Mutational analysis of a nanobody designed against (+)-neomenthol dehydrogenase

The target was (+)-neomenthol dehydrogenase from fabids, possibly a single domain of it: MHRWGSKETVVVVTGGNRGIGFEICRQLAGHGVTVVLTSRDESVGVESAKVLQEGGLMEVACHQLDILDPSSINQFADWLKENYGGLDILVSF

The starting nanobody, numbered sequentially rather than by an antibody scheme, was: QVQLQESGGGLVQAGGSLRLSCAASGNNIRYHAVGWYRQAPGKEREFVAAIGPTGVTKYADSVKGRFTISRDNAKNTVYLQMNSLKPEDTAVYYCASRLNKYWGQGTQVTVSS

Here is the predicted structure of the unmutated complex.
């Protein structure tokens, strides 16, 4: 499936700092997919993204996201729109 | 719309230094990887250096120890400090955001022997 009108495909992964979420971030970014790694704890998310970047996946971004907190969701959505134009796929655990 | 503008190129003697700048607009570069690439006449564009959103850096082997990439988030600008320049470094230097998604127009670096 091609991106429509050169639109970038943006995948957001919740719980991307550990376990299955982290591995999904690694594999998607390894195939050139634009990935935003999210975690409830910002500092843990940054460290996980840094590990992936040190492994060569330089474009993996991270942001705080708690899907049970409306304020966190609103802040993240605004950030996503401003920096990526929104999201195309959400992977949630 | 993301736009990138390179500057700081010029003519310099071998052994000299230059500092290239890549000023970005239309996005906040602190959240993205930014890289420098170069292209000599008749050659393919090649990777030089990159800096990721967490500050992780990567360099081509040919420039390690001589070039340093850095970022100033307040100015939305990425820099390439080039020291100990060699004639082989002569090329048009391009910056790119998101590694290869958005490109600048390039700045010429010429190193004379």
């Amino acid at each position: 499936m091609h991106r429509w009108g050169s639109k970038e495909t943006v995948v957001v992964v919740t719980g991307g700092n550990r376990g299955i979420g982290f591995e999904i971030c690694r594999q998607l970014a390894g195939h050139g997919v634009t990935v935003v790694l999210t975690s409830r704890d910002e500092s843990v998310g940054v460290e996980s993204a840094k590990v992936l970047q040190e492994g060569g996946l330089m474009e993996v971004a991270c942001h705080q996201l708690d899907i049970l907190d409306p304020s966190s969701i609103n802040q993240f959505a605004d950030w996503l729109k401003e920096n990526y134009g929104g999201l195309d796929i959400l992977v949630s655990f | 719309q993301v736009q990138l503008q390179e500057s700081g190129g010029g003519l310099v003697q071998a052994g000299g230094s230059l500092r290239l700048s890549c000023a970005a607009s239309g996005n906040n570069i602190r959240y993205h990887a930014v890289g420098w690439y170069r292209q000599a006449p008749g050659k393919e564009r090649e990777f030089v250096a990159a800096i990721g959103p967490t500050g992780v850096t990567k360099y081509a082997d040919s420039v390690k120890g001589r070039f340093t990439i850095s970022r100033d988030n307040a100015k939305n600008t990425v820099y390439l400090q080039m020291n100990s320049l060699k004639p082989e470094d002569t090329a048009v230097y391009y910056c790119a955001s998101r590694l290869n998604k958005y490109w600048g127009q390039g700045t010429q670096v010429t190193v004379s022997s």

All structures and outcomes described here are computational predictions, untested by experiment.

If Y31W+K101L were made, binding to the target would probably be improved. In CDR1, Trp31 kept the tyrosine's contact with target Trp79, extended to Asn83 and hydrogen bonded through its backbone to Tyr84. In CDR3, Leu101 only grazed target Glu8, against which the lysine had rested. The larger ring plausibly covered more of the Trp79 helix, although neither mutation was tested alone. This mutant became the parent, the design on which further mutations were made.

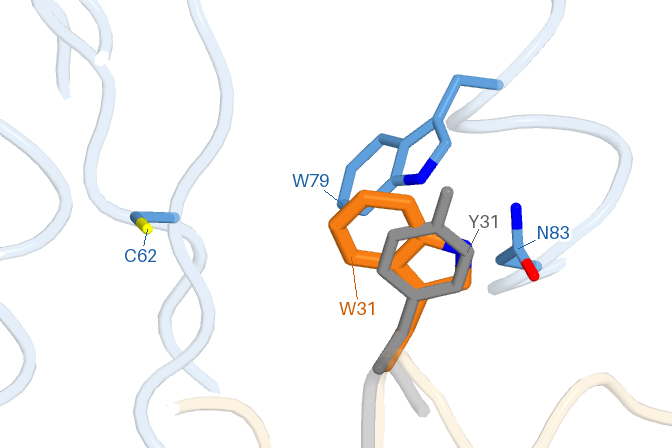
Y31W near target Cys62, Trp79 and Asn83, with the old side chain in gray, the new one in orange and target residues in blue. In every panel, a dashed line is a polar contact in that particular model; only those that persist from model to model count as bonds in the text.

In silico, P53T+T54D lowered affinity sharply, and no reliable binding mode was found. In the parent's CDR2, Pro53 lay against target Gln53, while Thr54 hydrogen bonded to that glutamine and touched Lys50. A charged aspartate may have been costly to bury against this helix, or the loop may have changed shape without its proline.

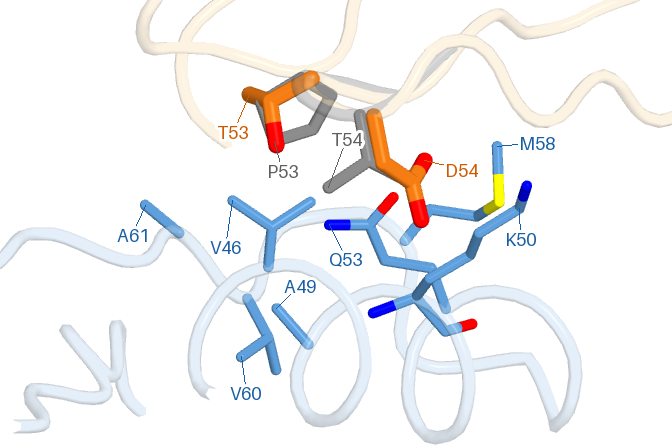
P53T+T54D laid onto the parent's pose, near target Val46, Lys50, Gln53 and Met58.

For the W31R+R98N mutant, predicted affinity fell steeply, again without a credible complex. The pair removed both the indole lying on target Trp79 and the CDR3 arginine that bonded to target Lys7, Thr34 and Glu59 and rested on Tyr84. Arginine is a polar substitute for an aromatic ring, and asparagine lacks arginine's reach and charge, so either could have been responsible.

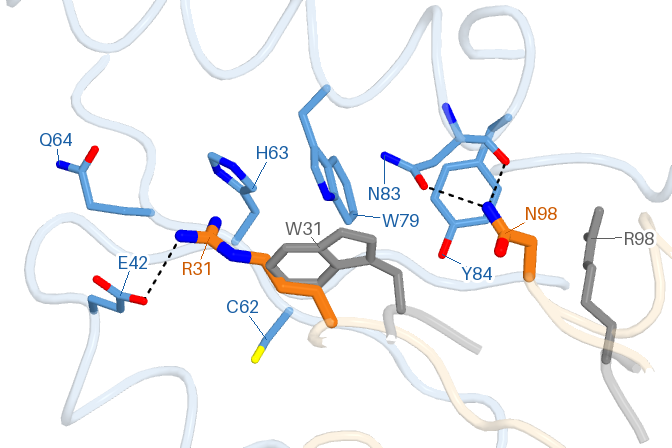
W31R+R98N with target His63, Trp79, Asn83 and Tyr84.

The G52S mutant was predicted to bind the target better. Gly52 in CDR2 had made only marginal contact with target Gln53 and Met58, whereas serine packed against both and hydrogen bonded to Gln53. A small hydroxyl side chain appeared to fill the gap while giving the glutamine's amide a partner. G52S was carried forward.

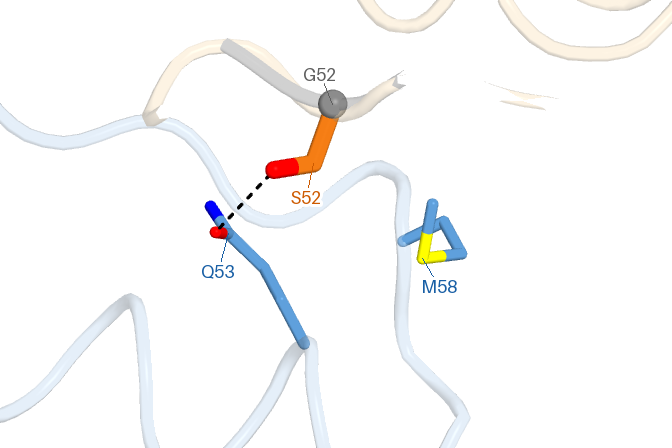
G52S beside target Gln53 and Met58.

Swapped into the parent, R98G impaired modelled binding. Arg98 had hydrogen bonded to target Thr34 and lain against Tyr84, but glycine merely brushed Glu59, and the nanobody's Leu99 lost contact with target Lys7. CDR3 seemed to need a long side chain here to reach the target.

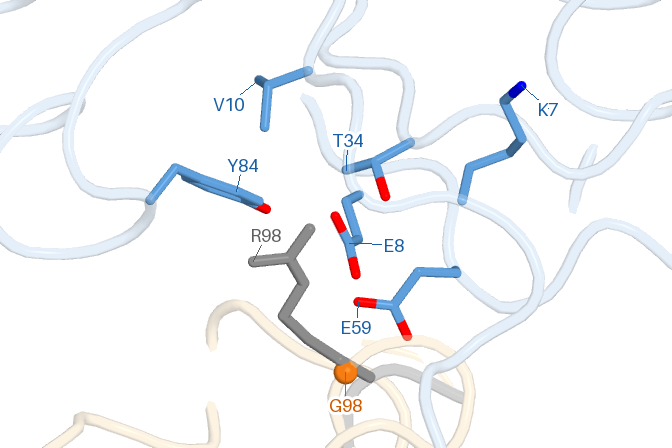
R98G with target Lys7, Glu8, Thr34, Glu59 and Tyr84.

Judged against the parent, V56L+K58I conferred greatly diminished binding in the model. Both new CDR2 residues kept the old partners, Leu56 on target Lys50, Gln53 and Glu54, and Ile58 on target Met58. In CDR3, Arg98 exchanged target Tyr84 for Glu59, and Leu99 left target Lys7. These modest shifts did not readily explain so large a loss.

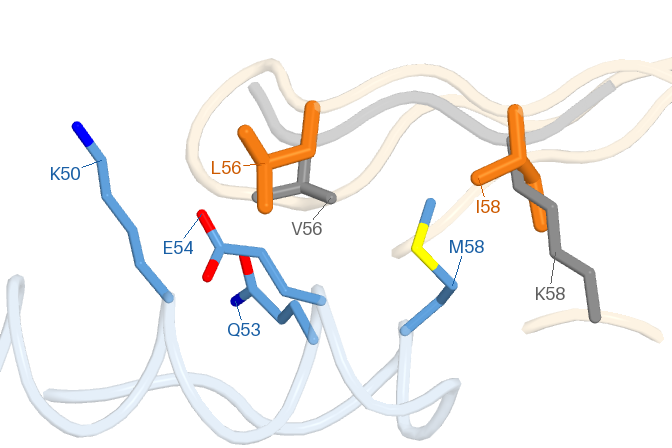
V56L+K58I with target Lys50, Gln53, Glu54 and Met58.

If T54V were made in this parent, binding would probably be compromised. Valine resembles threonine in shape but has a methyl in place of the hydroxyl. It touched target Val46 and Lys50 as well as Gln53, yet gave up the hydrogen bond to Gln53. In this background, the polar bond appeared to be worth more than the added packing.

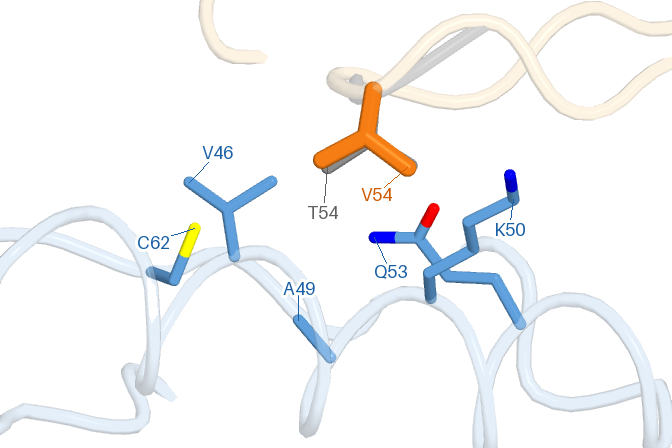
T54V near target Val46, Lys50 and Gln53.

In silico, N100S left affinity essentially unaltered. Asparagine and serine at this CDR3 position both made only glancing contact with target Lys7, so exchanging one small polar residue for another probably had little to act on. The parent was retained.

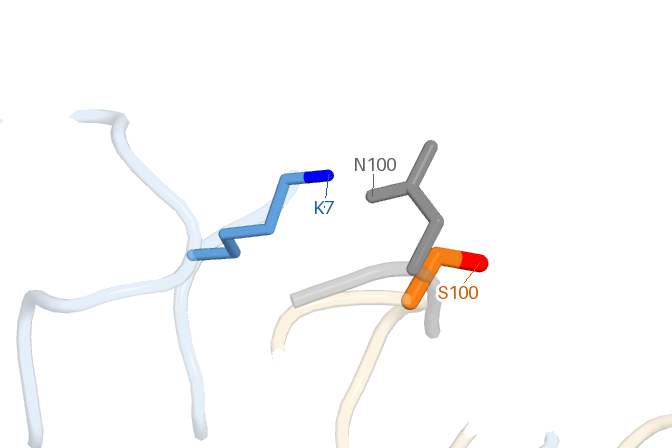
N100S beside target Lys7.

For the P53H mutant, predicted affinity stayed about level. The proline had only skirted target Gln53, Met58 and Val60, while histidine reached the strand residues Ala61 and Cys62 and hydrogen bonded to the Cys62 backbone. However, the nanobody's Ala33 lost target Met58 and Glu59, and Leu99 lost target Lys7. Gains and losses may have cancelled, and the mutation was not kept.

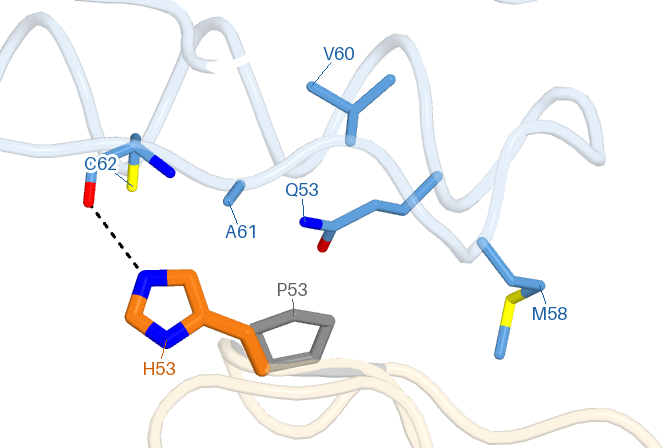
P53H near target Gln53, Val60, Ala61 and Cys62.

The S52R mutant was predicted to bind far worse and could not be placed convincingly on the target. Ser52 had fitted against target Gln53 and Met58, with a hydrogen bond to the former. Arginine was probably too large for that space, even with the acidic target residues Glu54 and Glu59 nearby.

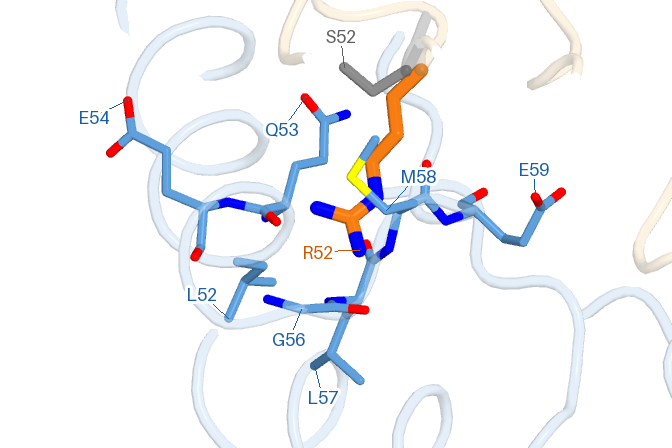
S52R laid onto the parent's pose, near target Gln53, Glu54, Met58 and Glu59.

Swapped into the parent, W31M+V56L weakened computed binding. Met31 preserved the contacts with target Trp79, Asn83 and Tyr84 but lost the one tryptophan had with His63, and Leu56 lost the valine's contact with target Lys50. As in the earlier Leu56 mutant, Arg98 moved from target Tyr84 to Glu59. A flexible methionine may have covered the site less well than an indole, but the leucine was equally suspect.

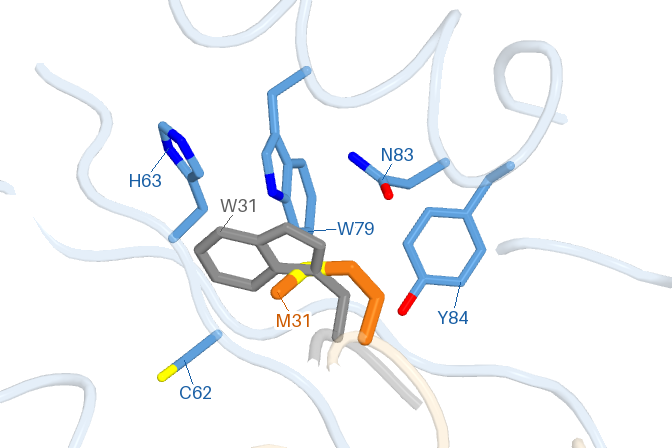
W31M with target His63, Trp79, Asn83 and Tyr84.

Judged against the parent, S52A+V56S conferred much poorer predicted binding. Ala52 still touched target Gln53 and Met58 but could not form serine's hydrogen bond. Ser56 hardly reached target Lys50, Gln53 and Glu54, against which valine had packed, and the nanobody's Leu99 and Leu101 both left target Lys7. Losing a polar bond and nonpolar cover together probably loosened CDR2 on this helix.

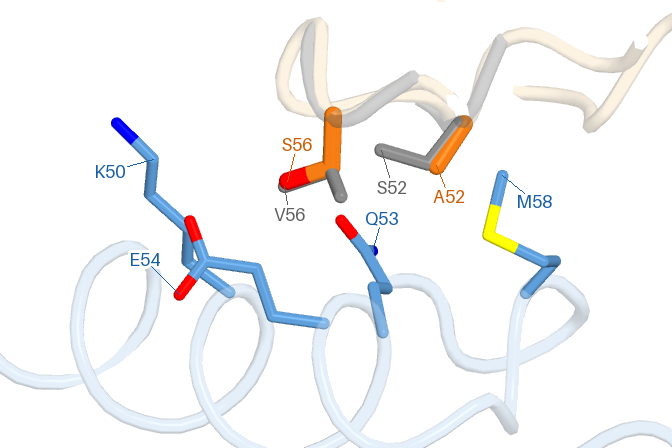
S52A+V56S with target Lys50, Gln53, Glu54 and Met58.

If H32Y+S52Y were made, binding would probably be reduced. Tyr32 in CDR1 traded histidine's contact with target Tyr84 for Trp79, Glu82 and Asn83, hydrogen bonding to Glu82, while Tyr52 kept target Met58 but lost Gln53. The whole nanobody shifted, its N-terminus meeting target Glu82 and Trp31 losing target Asn83 and Tyr84. The added bulk may have forced a less favorable pose.

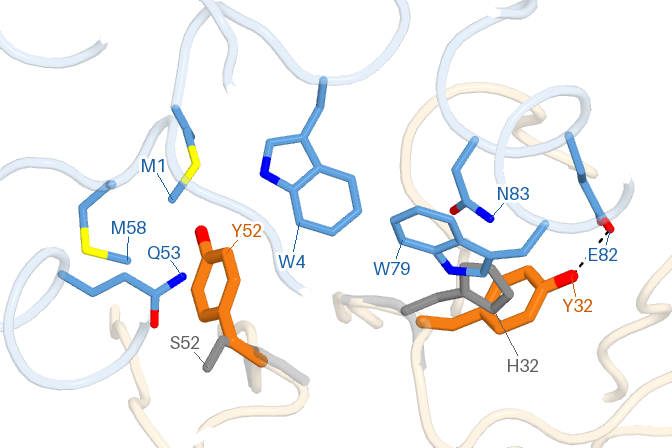
H32Y+S52Y with the parent laid onto the new pose, near target Gln53, Met58, Trp79, Glu82 and Asn83.

In silico, P53S+L101R raised affinity for the target. Ser53 hydrogen bonded to target Gln53, which proline had scarcely touched. Leu101 had rested on target Lys7 and Glu8, and arginine kept Glu8 while adding a hydrogen bond to the Lys7 backbone. The nanobody's Arg98 also regained a salt bridge with target Glu8, although Trp31 lost target Asn83 and Tyr84. Both mutations plausibly supplied partners for polar groups on the target, but their contributions were not separated. This mutant became the parent.

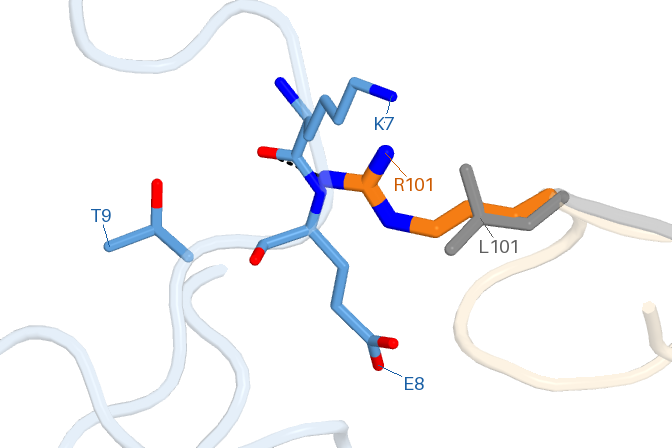
L101R beside target Lys7, Glu8 and Thr9.

For the R98S mutant, modelled affinity fell. In this parent, Arg98 paired with target Glu8, hydrogen bonded to Glu59 and the Asn83 backbone, and lay on Tyr84. Serine kept only a faint contact with target Glu59, the pose shifted, and Arg101 came away from target Glu8. As with glycine, a short side chain apparently could not anchor CDR3.

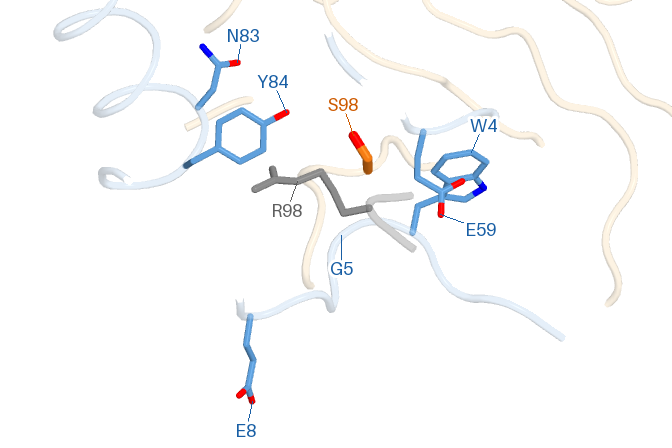
R98S with target Glu8, Glu59, Asn83 and Tyr84.

The T54I+R98K mutant was expected to bind far worse. Ile54 stayed against target Lys50 and Gln53 without threonine's hydrogen bond. Lys98, though still cationic, lost the arginine's interactions with target Glu8, Asn83 and Tyr84 and only grazed Glu59. This suggested that charge alone could not replace the guanidinium group, although the isoleucine may have shared in the loss.

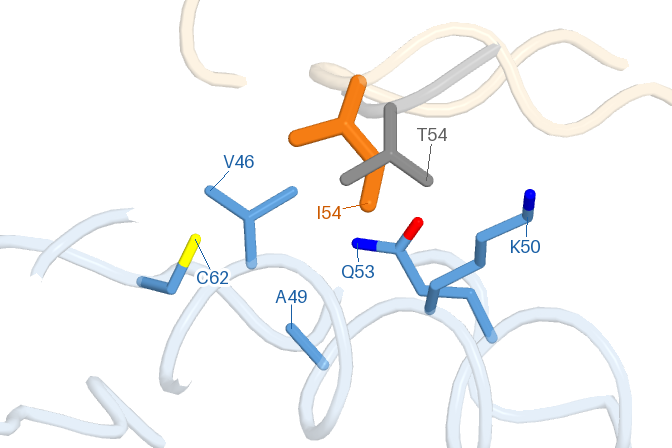
T54I near target Val46, Lys50 and Gln53.

Swapped into the parent, A33R impaired predicted binding. The CDR1 arginine kept alanine's contacts with target Met58 and Glu59 and added a salt bridge to Glu59, while target Met58 exchanged the nanobody's Val56 for its Ala50. The contacts offered no clear cause, but crowding or the cost of burying a charge may have outweighed the new ion pair.

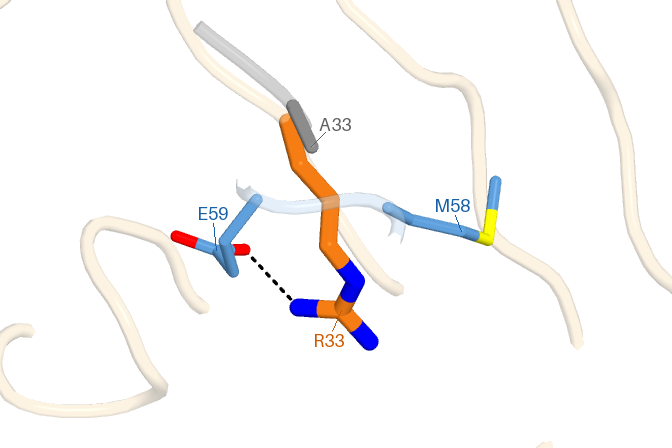
A33R beside target Met58 and Glu59.

Judged against the current parent, T54V conferred no appreciable change in computed binding. Valine again lost the hydrogen bond to target Gln53 and lay on Val46 and Lys50, while Arg98 gained a salt bridge with target Glu59. That bridge, or the bond that Ser53 now made to target Gln53, may explain why a previously harmful mutation was tolerated. Thr54 was retained.

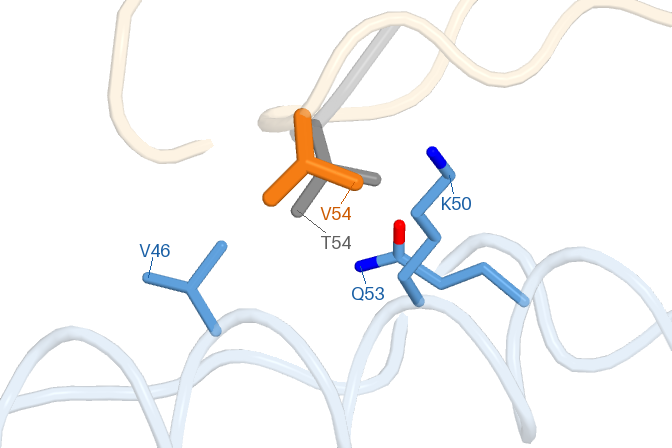
T54V near target Val46, Lys50 and Gln53.

The best design overall carried Y31W+G52S+P53S+K101R relative to the starting nanobody and was predicted to bind far better, with a reliably modelled interface. Its sequence was: QVQLQESGGGLVQAGGSLRLSCAASGNNIRWHAVGWYRQAPGKEREFVAAISSTGVTKYADSVKGRFTISRDNAKNTVYLQMNSLKPEDTAVYYCASRLNRYWGQGTQVTVSS

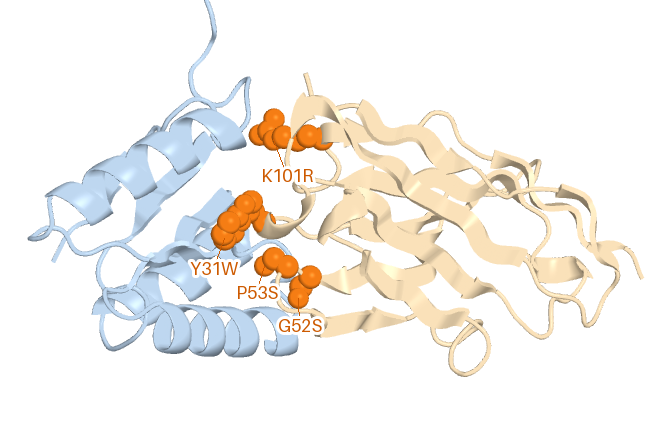
The final complex, with the target in pale blue, the nanobody in pale orange and the side chains that differ from the start as orange spheres.

Taken together, the predictions favored small hydroxyl side chains in CDR2 around target Gln53, supplied by Ser52, Ser53 and Thr54. Serine at position 52 was the only single mutation that helped, whereas position 53 also accepted histidine, and position 54 accepted valine in the parent containing Ser53 and Arg101. Beside them, the compact, nonpolar Val56 covered target Lys50, Gln53, Glu54 and Met58. In CDR1, the models favored a large aromatic residue at position 31 against target His63 and Trp79, with His32 on target Tyr84 and a small Ala33 against target Met58 and Glu59. In CDR3 they favored arginine at position 98, linking target Glu8, Glu59, Asn83 and Tyr84, and were compatible with a second arginine at position 101, facing target Lys7 and Glu8.

The predictions argued against bulky residues at nanobody position 52, arginine at position 33 and any of the tested replacements for Arg98. Changes to Trp31, His32, Val56 and Lys58, and aspartate or isoleucine at position 54, also fared poorly, though only in double mutants. Additional contacts, even a salt bridge, did not by themselves improve predicted binding, and the target appeared to reward side chains that matched both the space and the polar groups available.